The starting design was an antibody Fv modelled against the photolyase/cryptochrome alpha/beta domain of Cryptochrome DASH from Natronomonas pharaonis, where it sat across two loops and their flanking helices and strands.

Target sequence: DTAVVWFRDDLRVTDNPTLADAVAAAETVIPVYTFDPDRYTESEYGPPKTGGHRAVFRRQAVADLRASLRDRGGDLLVRSGRPATVVPELAQRAGADAVYAQTKPATEERRRAADVASALDDAGIALRQRWTHTL

Starting Fv: VH: QVQLVQSGAEVKKPGASVKVSCKASGYTFTEYSINWMRQAPGQGLEWMGWILAKSGKPKYADKFQGRVTFTLDTSISTAYMELSRLRSDDTAVYYCARRLGLFGPLAYWGQGTLVTVSS VL: DVVMTQSPLSLPVTLGQPASISCRSSQSLLNLFGNNLLHWYLQKPGQSPQLLIYKASIRASGVPDRFSGSGSGTDFTLKISRVEAEDVGVYYCMQDDHSPRTFGQGTKLEIK

The two are predicted to dock like this:
């Protein structure tokens, strides 16, 4: 009766179908975000004007999400590492029945989700994905 | 504002059943579980279980397994607790409660429903 | 089940004086986030329980700052810096980290 929510680009609590599905399916919900080093190649160490802007916005969005979850009595588990390592490890430690995540169409994002799904399947845990409206 | 309003007090004989209602308002009913507790006169609080409002999936404390049933009517945003084969030691005030936000502690409590079981 | 033990069970206090209530759990209440899922409730005479403190130390909305909570793991304390007449009632700790949820026995605070 525990669900993990793997936040990807849907860094919001309101109007979030992935979060809503998890809350509908389990009484205990564990929000997780991980900074994937492969998305942050040289951006954290590159020229401040270009790579730094994207990294700063992402960190601020994650901080805003954590604050929103805390305002609602929850929290956000923030890690750094590849999703296929971090998400299954946390799901196993939490005793989760399933992991819920946004479906993302880009090729590299589909590969990340497939890697996570494969690692979760090895642990007997389902990955459930949802398209999120972005208007 | 979040409100949980419960049905009125009941007097029952041993062996009967009671069904307590908990009507919710001020939020989207299907997004939150409803927890049930009870409190015998002069005693502390005891958790009875929860029900997920969207799926209707219940969880019962072992002590009540087989005697308690949680149900919903989502069309009127109402949760129900039914306790069967009543005994005198089931005399208590029964409470429904909802979490603070989606994840927090039980923060919004109904006013309580006194159920008295006497012969 | 996680056993929650409160002390004292009866707490007579002079108005304006401090009060302190202890709650101990049979298992750690520290979760994956590093939060202690220990909550404090006040049940005033004739009323439903009302949330005072959650996650060991966070005051609920509308709760006066004379109430504070502390502790970690298995040992927790609720403090009232200056007891007022409206503080009369029974105080419960509740753990939310383990299923089933369990409550302490209650501490009855009275003005002497």
């Amino acid at each position: 009766d525990t669900a993990v929510v793997w936040f990807r680009d849907d860094l919001r609590v309101t109007d979030n179908p992935t979060l809503a599905d998890a809350v509908a399916a389990a009484e205990t919900v564990i929000p997780v975000y991980t900074f994937d080093p492969d998305r942050y190649t040289e951006s954290e160490y590159g020229p401040p004007k270009t790579g730094g802007h994207r990294a700063v916005f992402r960190r601020q969005a994650v901080a805003d999400l954590r604050a929103s979850l805390r305002d609602r009595g929850g929290d956000l588990l923030v890690r750094s590492g590849r999703p296929a390592t971090v998400v299954p490890e946390l799901a196993q430690r939490a005793g989760a029945d399933a992991v819920y995540a946004q479906t993302k169409p880009a090729t590299e994002e589909r590969r990340r989700a497939a890697d996570v799904a494969s690692a979760l399947d090895d642990a007997g845990i389902a990955l459930r994905q949802r398209w999120t409206h972005t208007l | 504002q979040v409100q949980l309003v419960q049905s009125g007090a009941e007097v029952k004989k041993p062996g009967a059943s009671v069904k307590v209602s908990c009507k919710a308002s001020g939020y989207t009913f299907t997004e939150y579980s409803i927890n049930w507790m009870r409190q015998a006169p002069g005693q502390g609080l005891e958790w009875m279980g929860w029900i997920l409002a969207k799926s209707g999936k219940p969880k019962y404390a072992d002590k009540f397994q087989g005697r308690v049933t949680f149900t919903l009517d989502t069309s009127i945003s109402t949760a129900y607790m039914e306790l069967s084969r009543l005994r005198s030691d089931d005399t208590a005030v029964y409470y429904c409660a909802r979490r603070l936000g989606l994840f927090g502690p039980l923060a919004y409590w109904g006013q309580g429903t006194l159920v008295t079981v006497s012969s | 089940d996680v056993v929650m033990t409160q002390s004292p069970l009866s707490l007579p206090v002079t108005l304006g004086q401090p009060a302190s209530i202890s709650c101990r759990s049979s298992q750690s209440l520290l979760n994956l986030f590093g939060n202690n899922l220990l909550h404090w409730y006040l049940q005033k005479p004739g009323q439903s329980p009302q949330l005072l403190i959650y996650k060991a130390s966070i005051r609920a909305s509308g709760v006066p700052d004379r109430f504070s909570g502390s502790g970690s793991g298995t040992d927790f304390t609720l403090k009232i810096s200056r007891v007022e007449a409206e503080d009369v009632g029974v105080y419960y700790c509740m753990q939310d980290d383990h299923s089933p949820r369990t409550f302490g026995q209650g501490t009855k605070l009275e003005i002497k």

Below, H: and L: mark the antibody's heavy and light chains, each numbered sequentially, and unprefixed residues belong to the target. All structures and binding outcomes came from computational prediction, and none was measured.

The acidic E27 formed salt bridges with H:R99 and L:R101 and a hydrogen bond with H:S33, while CDR-H2 covered D1 and A24 to E27. In CDR-H3, H:F103 lay against L19, V29, L69 and G74. From CDR-L1, L:F33 covered I30, P31 and D75 to L77. This design was the first reference, and only a variant predicted to bind better replaced it.

## Variant 1: L:101

Mutating R to Y at position L:101 left predicted binding about the same. This CDR-L3 arginine had formed a salt bridge with E27, which tyrosine only grazed. E27 had other partners, which may explain the tolerance.

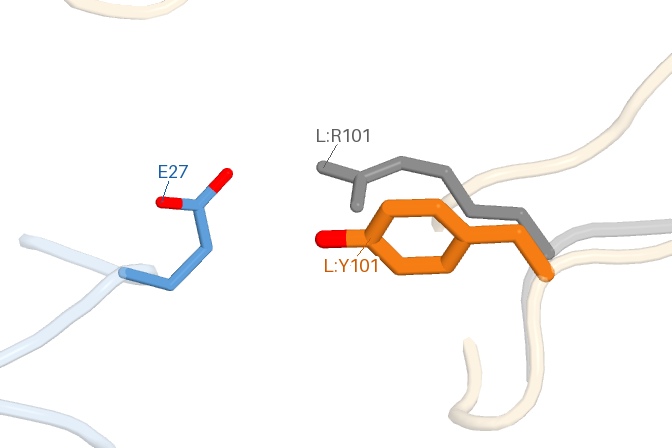
R to Y at L:101 beside E27, with the old side chain gray, the new one orange and target residues blue. The close-ups each come from a single predicted structure, whose polar contacts are dashed; some don't hold up in repeat predictions, and the text doesn't count them.

## Variant 2: H:103 and L:32

With F to K at position H:103 and L to V at position L:32, predicted binding hardly changed. Lysine gave up the ring's packing against L19, V29 and L69 but made a backbone hydrogen bond with G73. Valine in CDR-L1 kept R93 and A94 and added I30, L77 and L90, so one hydrophobic patch may have compensated for another.

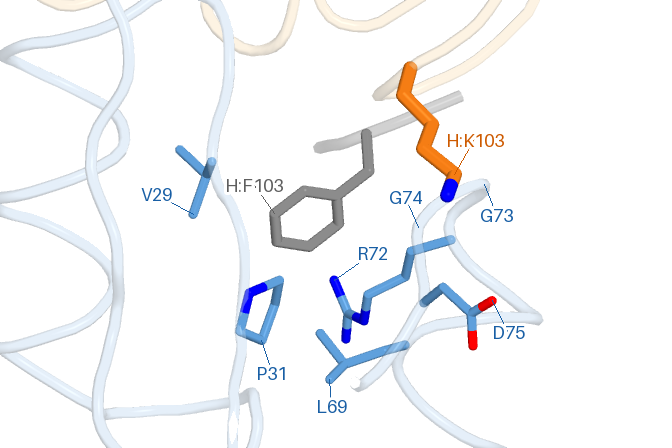
F to K at H:103, with V29, P31, L69 and R72 to D75.

## Variant 3: H:54

The variant with K to W at position H:54 was predicted to bind far worse. The CDR-H2 lysine had rested against A24, and with tryptophan the antibody could not be placed reliably. A bulky ring may fit poorly beside that helix, though no dependable contacts supported an explanation.

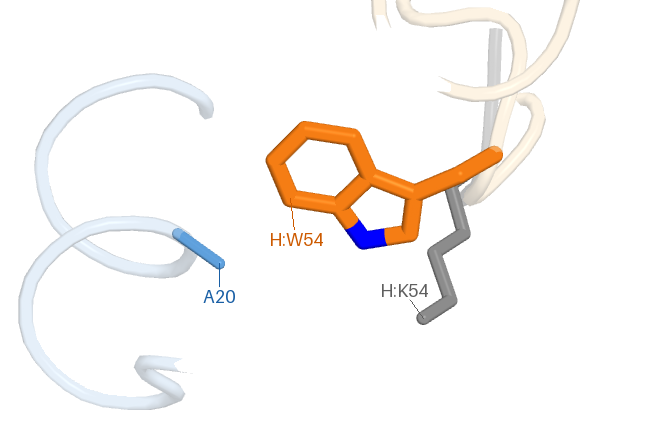
K to W at H:54 near A20, with the old binder laid onto the new pose.

## Variant 4: H:52 and H:54

Combining L to N at position H:52 with K to M at position H:54 probably worsened predicted binding. Leucine had covered A25 to E27, whereas asparagine touched only A24, hydrogen bonding to its backbone. Methionine made no lasting contact, so the pair covered less of the target.

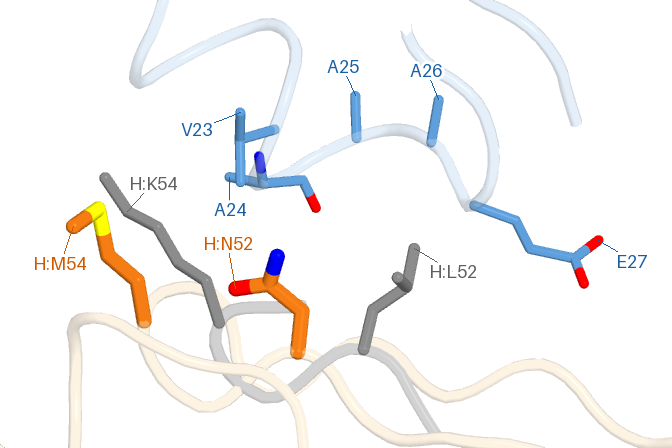
L to N at H:52 and K to M at H:54, beside V23 to E27.

## Variant 5: H:52, H:99, L:58 and L:96

This variant carried L to K at position H:52, R to P at position H:99, I to R at position L:58 and D to R at position L:96, and was predicted to bind worse. Lysine hydrogen bonded to the V23 and A26 backbones, while the new arginines made little or no contact. Proline removed a salt bridge to E27 and may have distorted CDR-H3, although its effect was not isolated.

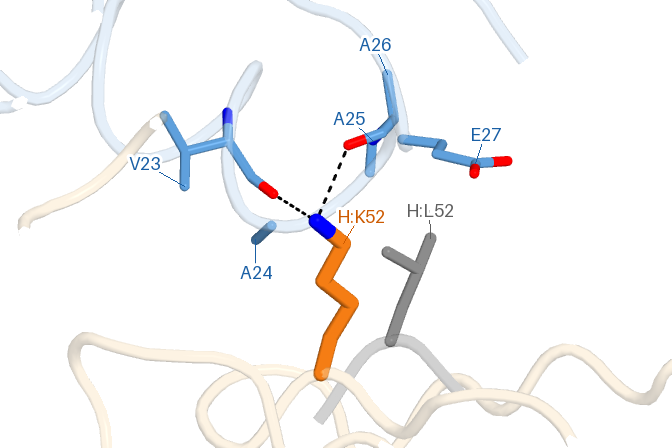
L to K at H:52, beside V23 to E27.

## Variant 6: H:35 and CDR-H3

Together, N to R at position H:35, L to Q at position H:100, F to Y at position H:103 and G to Y at position H:104 gave worse predicted binding. H:R35 reached the E27 backbone, and H:Y103 hydrogen bonded to the V29 and I30 backbones but left L69. H:Q100 and H:Y104 offered little contact. The backbone bonds from H:103 and H:104 to R72 disappeared, as did light-chain bonds to G73 and D75, perhaps outweighing the gains.

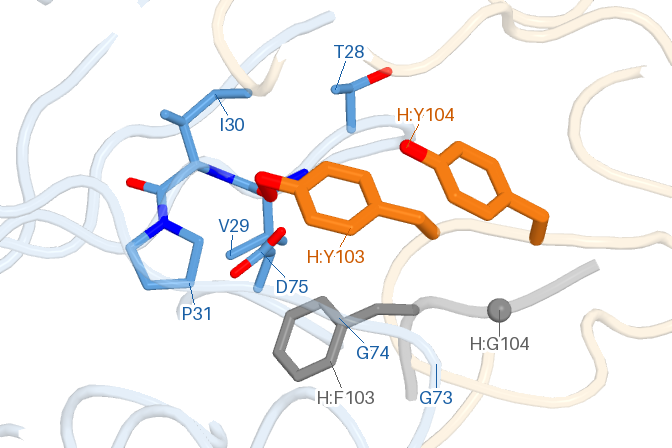
F to Y at H:103 and G to Y at H:104, with T28 to P31 and G73 to D75.

## Variant 7: H:102

After L to I at position H:102, the prediction was for probably worse binding. The CDR-H3 leucine had packed against L19, while isoleucine only brushed L19, V23 and R72. Branching closer to the backbone may have spoiled the fit despite similar hydrophobicity.

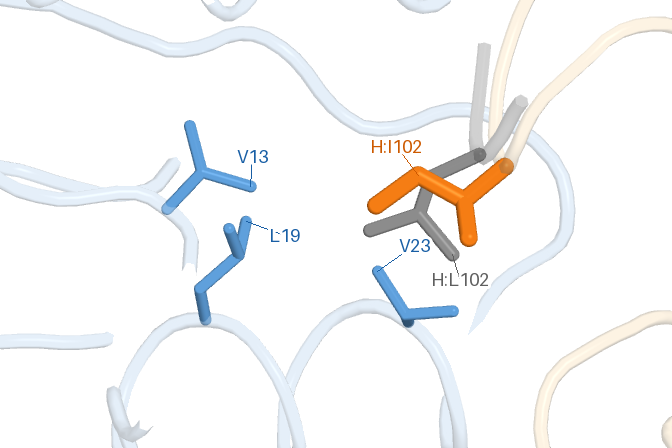
L to I at H:102, with V13, L19 and V23.

## Variant 8: H:54 and H:104

K to P at position H:54 plus G to K at position H:104 made predicted binding far worse. The original residues had contacted A24 and the R72 backbone, respectively, and the variant had no trustworthy pose. Adding proline or removing glycine restricts a loop's backbone, but neither mutation could be singled out.

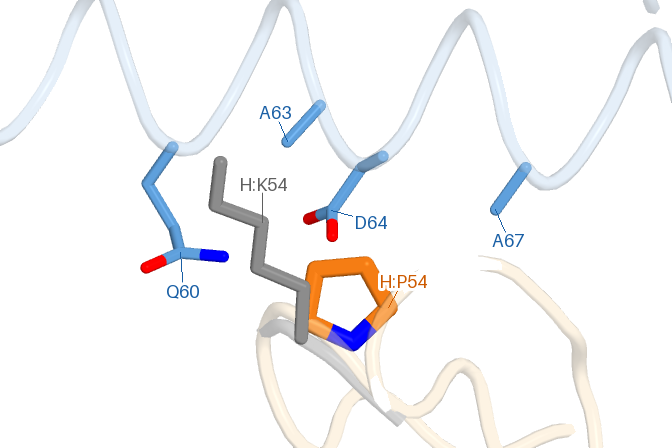
K to P at H:54, with the old binder laid onto the new pose near Q60, A63, D64 and A67.

## Variant 9: H:104

With G to L at position H:104, the antibody was predicted to bind better. Glycine had made a backbone hydrogen bond with R72, and leucine instead packed onto G73. A target glycine leaves its backbone accessible to a nonpolar side chain, which may explain the gain despite lost hydrogen bonds to R72 and D75. H:N35 also gained a bond to E27. This variant became the reference.

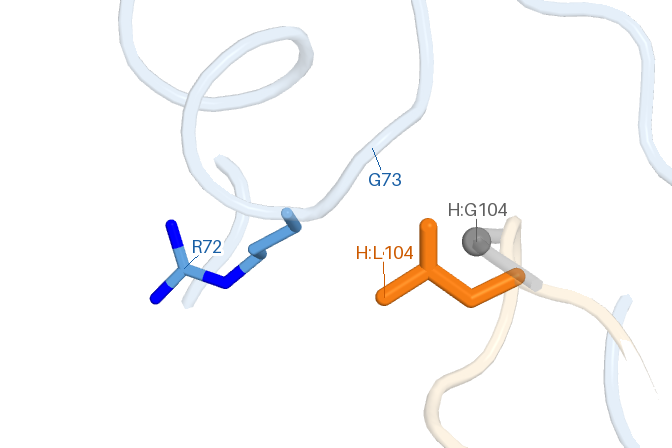
G to L at H:104, beside R72 and G73.

## Variant 10: H:33, H:52, H:54 and L:33

The mutations were S to R at position H:33, L to I at position H:52, K to M at position H:54 and F to V at position L:33, and predicted binding was far worse. Arginine exchanged serine's E27 contacts for backbone bonds to V23, A24 and A26. Isoleucine touched only A24, methionine found no stable partner, and the small valine lost I30 and L76. Thinner packing on both chains plausibly contributed.

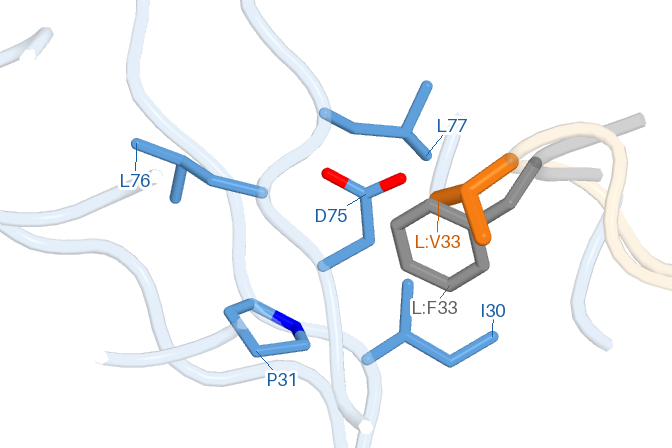
F to V at L:33, with I30, P31 and D75 to L77.

## Variant 11: H:33, H:54, H:103 and L:101

A variant combining S to N at position H:33, K to I at position H:54, F to M at position H:103 and R to Y at position L:101 was predicted to bind far worse. It altered two partners of E27, one of A24 and the ring against L69. No reliable complex emerged, leaving the cause unresolved.

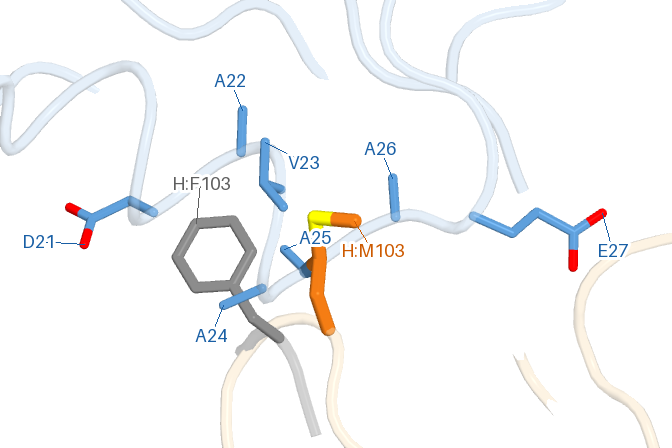
F to M at H:103, with the old binder laid onto the new pose near D21 to E27.

## Variant 12: H:52 and H:101

L to K at position H:52 with G to L at position H:101 made little difference to predicted binding. Lysine bonded to the V23 and A26 backbones, and leucine gave a previously unengaged CDR-H3 position contact with R72. H:S33 and H:N35 lost their hydrogen bonds to E27, possibly cancelling those gains.

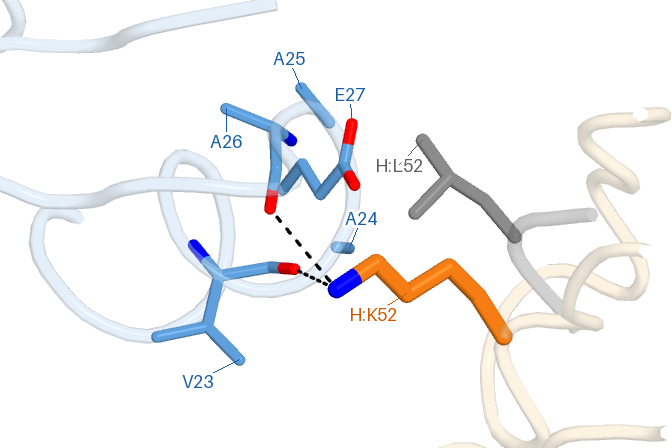
L to K at H:52, with V23 to E27.

## Variant 13: H:52

On its own, L to K at position H:52 left predicted binding level with the reference. Where leucine had only packed, lysine added backbone bonds to V23 and A26 and a salt bridge to E27. A positive charge suits the exposed carbonyls at a helix end, but this looked like an even trade, since H:N35 lost its E27 bond and H:K54 its A24 packing.

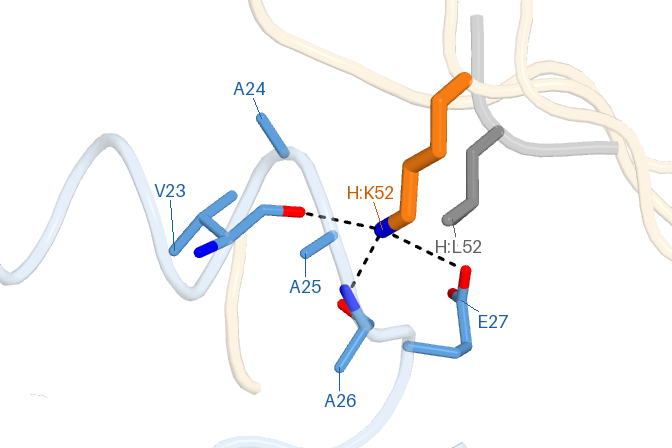
L to K at H:52, alongside V23, A24, A26 and E27.

## Variant 14: H:103 and L:55

Changing F to D at position H:103 and K to N at position L:55 produced no clear shift in predicted binding. Aspartate replaced the ring's broad packing with a backbone bond to G73, while CDR-L2 lost its own bond to G73. New contacts from H:L102 to R72 and a salt bridge from H:R99 to E27 may have compensated.

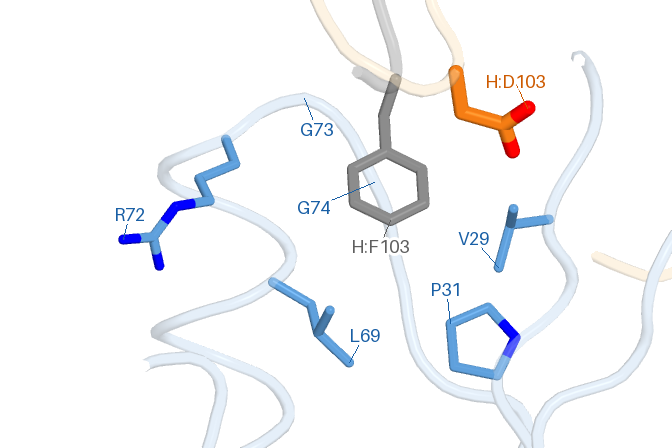
F to D at H:103, with V29, P31, L69 and R72 to G74.

## Variant 15: H:52, H:58, H:104 and L:56

With L to K at position H:52, P to S at position H:58, L to G at position H:104 and A to G at position L:56, predicted binding was probably worse. Lysine again reached the V23 and A26 backbones, and H:58 and L:56 stayed out of steady contact. Restoring glycine recovered the R72 backbone bond but sacrificed G73 packing, consistent with leucine being preferable there.

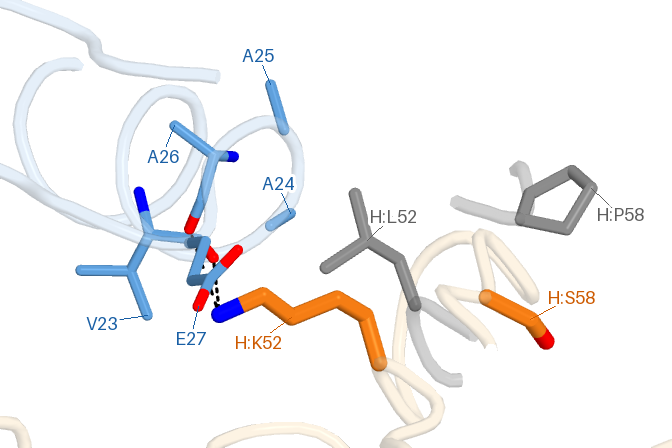
L to K at H:52 and P to S at H:58, with V23 to E27.

## Variant 16: H:50 and L:33

The pair W to H at position H:50 and F to L at position L:33 gave a variant predicted to bind about as well as the reference. Histidine kept a CDR-H2 ring against E27 and hydrogen bonded to D1 instead of E27. Leucine held D75 and L77 but lost I30 and L76, as valine had in variant 10, so that loss alone seemed unlikely to explain the earlier drop.

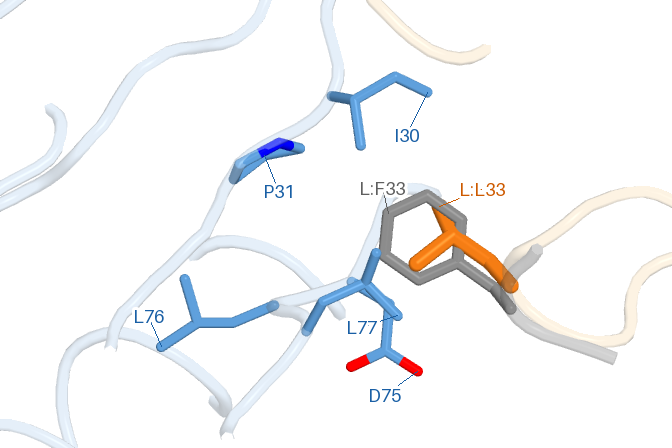
F to L at L:33, with I30, P31 and D75 to L77.

## Variant 17: H:52 and H:53

Carrying L to K at position H:52 and A to P at position H:53, the antibody was predicted to bind better. Lysine made the same contacts as in variant 13, and H:R99 and L:R101 gained packing against E27. Proline, like alanine, had no steady target contact. Since lysine alone had been neutral, proline apparently made the difference, perhaps by stiffening CDR-H2 in a useful shape. Both mutations entered the reference.

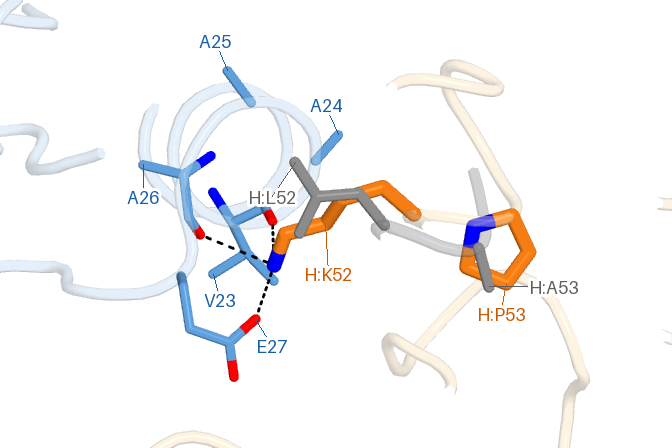
L to K at H:52 and A to P at H:53, beside V23 to E27.

## Variant 18: H:58, H:101, H:107 and L:58

P to T at position H:58, G to L at position H:101, A to G at position H:107 and I to T at position L:58 together improved predicted binding. Only leucine contacted the target, lying against R72, whose long side chain offers nonpolar surface. H:F103 also regained its backbone bond to R72. The same leucine had brought no net gain in variant 12, so the credit stayed with the group, and all four were carried forward.

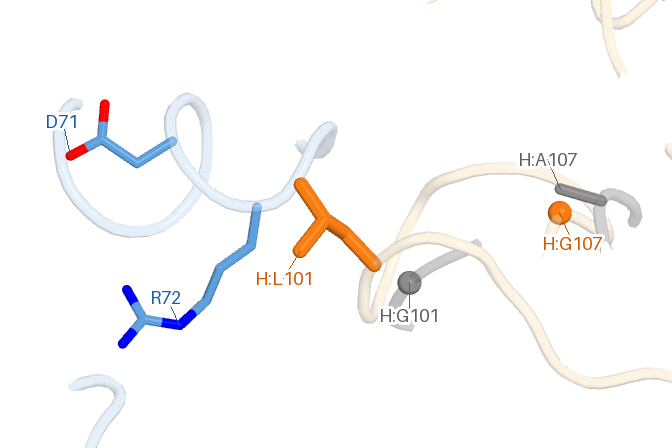
G to L at H:101 and A to G at H:107, with D71 and R72.

## Variant 19: H:50

Mutating W to I at position H:50 gave a variant predicted to bind worse. Tryptophan had packed against D1 and E27, whereas isoleucine scarcely reached E27. H:K52 lost its salt bridge, and the acidic L:D96 ended up close to E27. Given that histidine had been tolerated, a flat ring here may help position E27 among its partners.

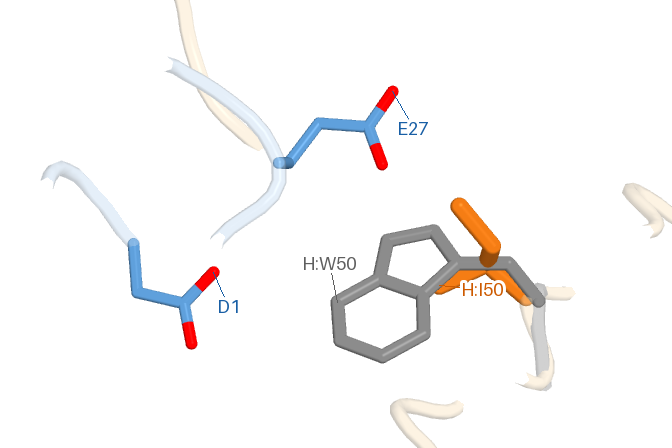
W to I at H:50, beside D1 and E27.

## The resulting design

Variant 18 was the best overall, with a confidently modelled interface, and was predicted to bind far better than the start. It combined the mutations of variants 9, 17 and 18.

Final Fv: VH: QVQLVQSGAEVKKPGASVKVSCKASGYTFTEYSINWMRQAPGQGLEWMGWIKPKSGKTKYADKFQGRVTFTLDTSISTAYMELSRLRSDDTAVYYCARRLLLFLPLGYWGQGTLVTVSS VL: DVVMTQSPLSLPVTLGQPASISCRSSQSLLNLFGNNLLHWYLQKPGQSPQLLIYKASTRASGVPDRFSGSGSGTDFTLKISRVEAEDVGVYYCMQDDHSPRTFGQGTKLEIK

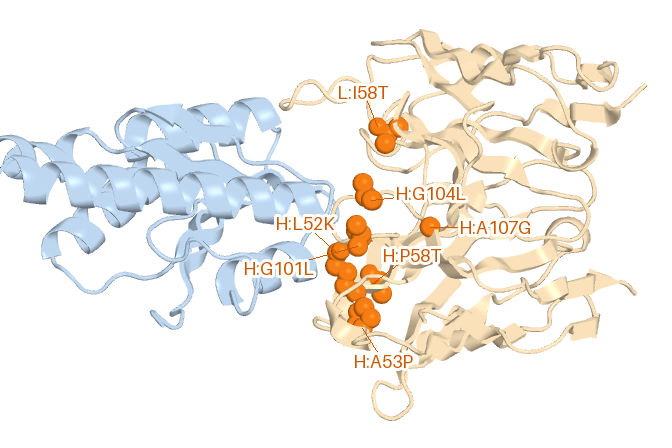
The final complex, with the target pale blue, the binder pale orange and side chains that differ from the start as orange spheres.

## What the predictions favored

Around E27, the predictions favored a ring at H:50, amid the hydrogen bond from H:S33 and positive charges at H:52, H:99 and L:101, the last of which was replaceable by tyrosine. Lysine at H:52 also engaged the V23 and A26 backbones, but gave a gain only alongside proline at H:53.

Along R72 to G74, they favored nonpolar coverage by CDR-H3, most clearly leucine at H:104 and, as part of a group, leucine at H:101. H:F103, L:L32 and L:F33 covered the neighboring hydrophobic surface, although each could be replaced in some combination without a clear penalty.

The changes to avoid were isoleucine at H:50, probably isoleucine at H:102, and replacement of H:K54. Every variant lacking that lysine was predicted to bind probably or far worse, though only tryptophan was tested alone. Extra hydrogen bonds were not enough by themselves, since several variants gained them while losing other contacts and were predicted to bind no better.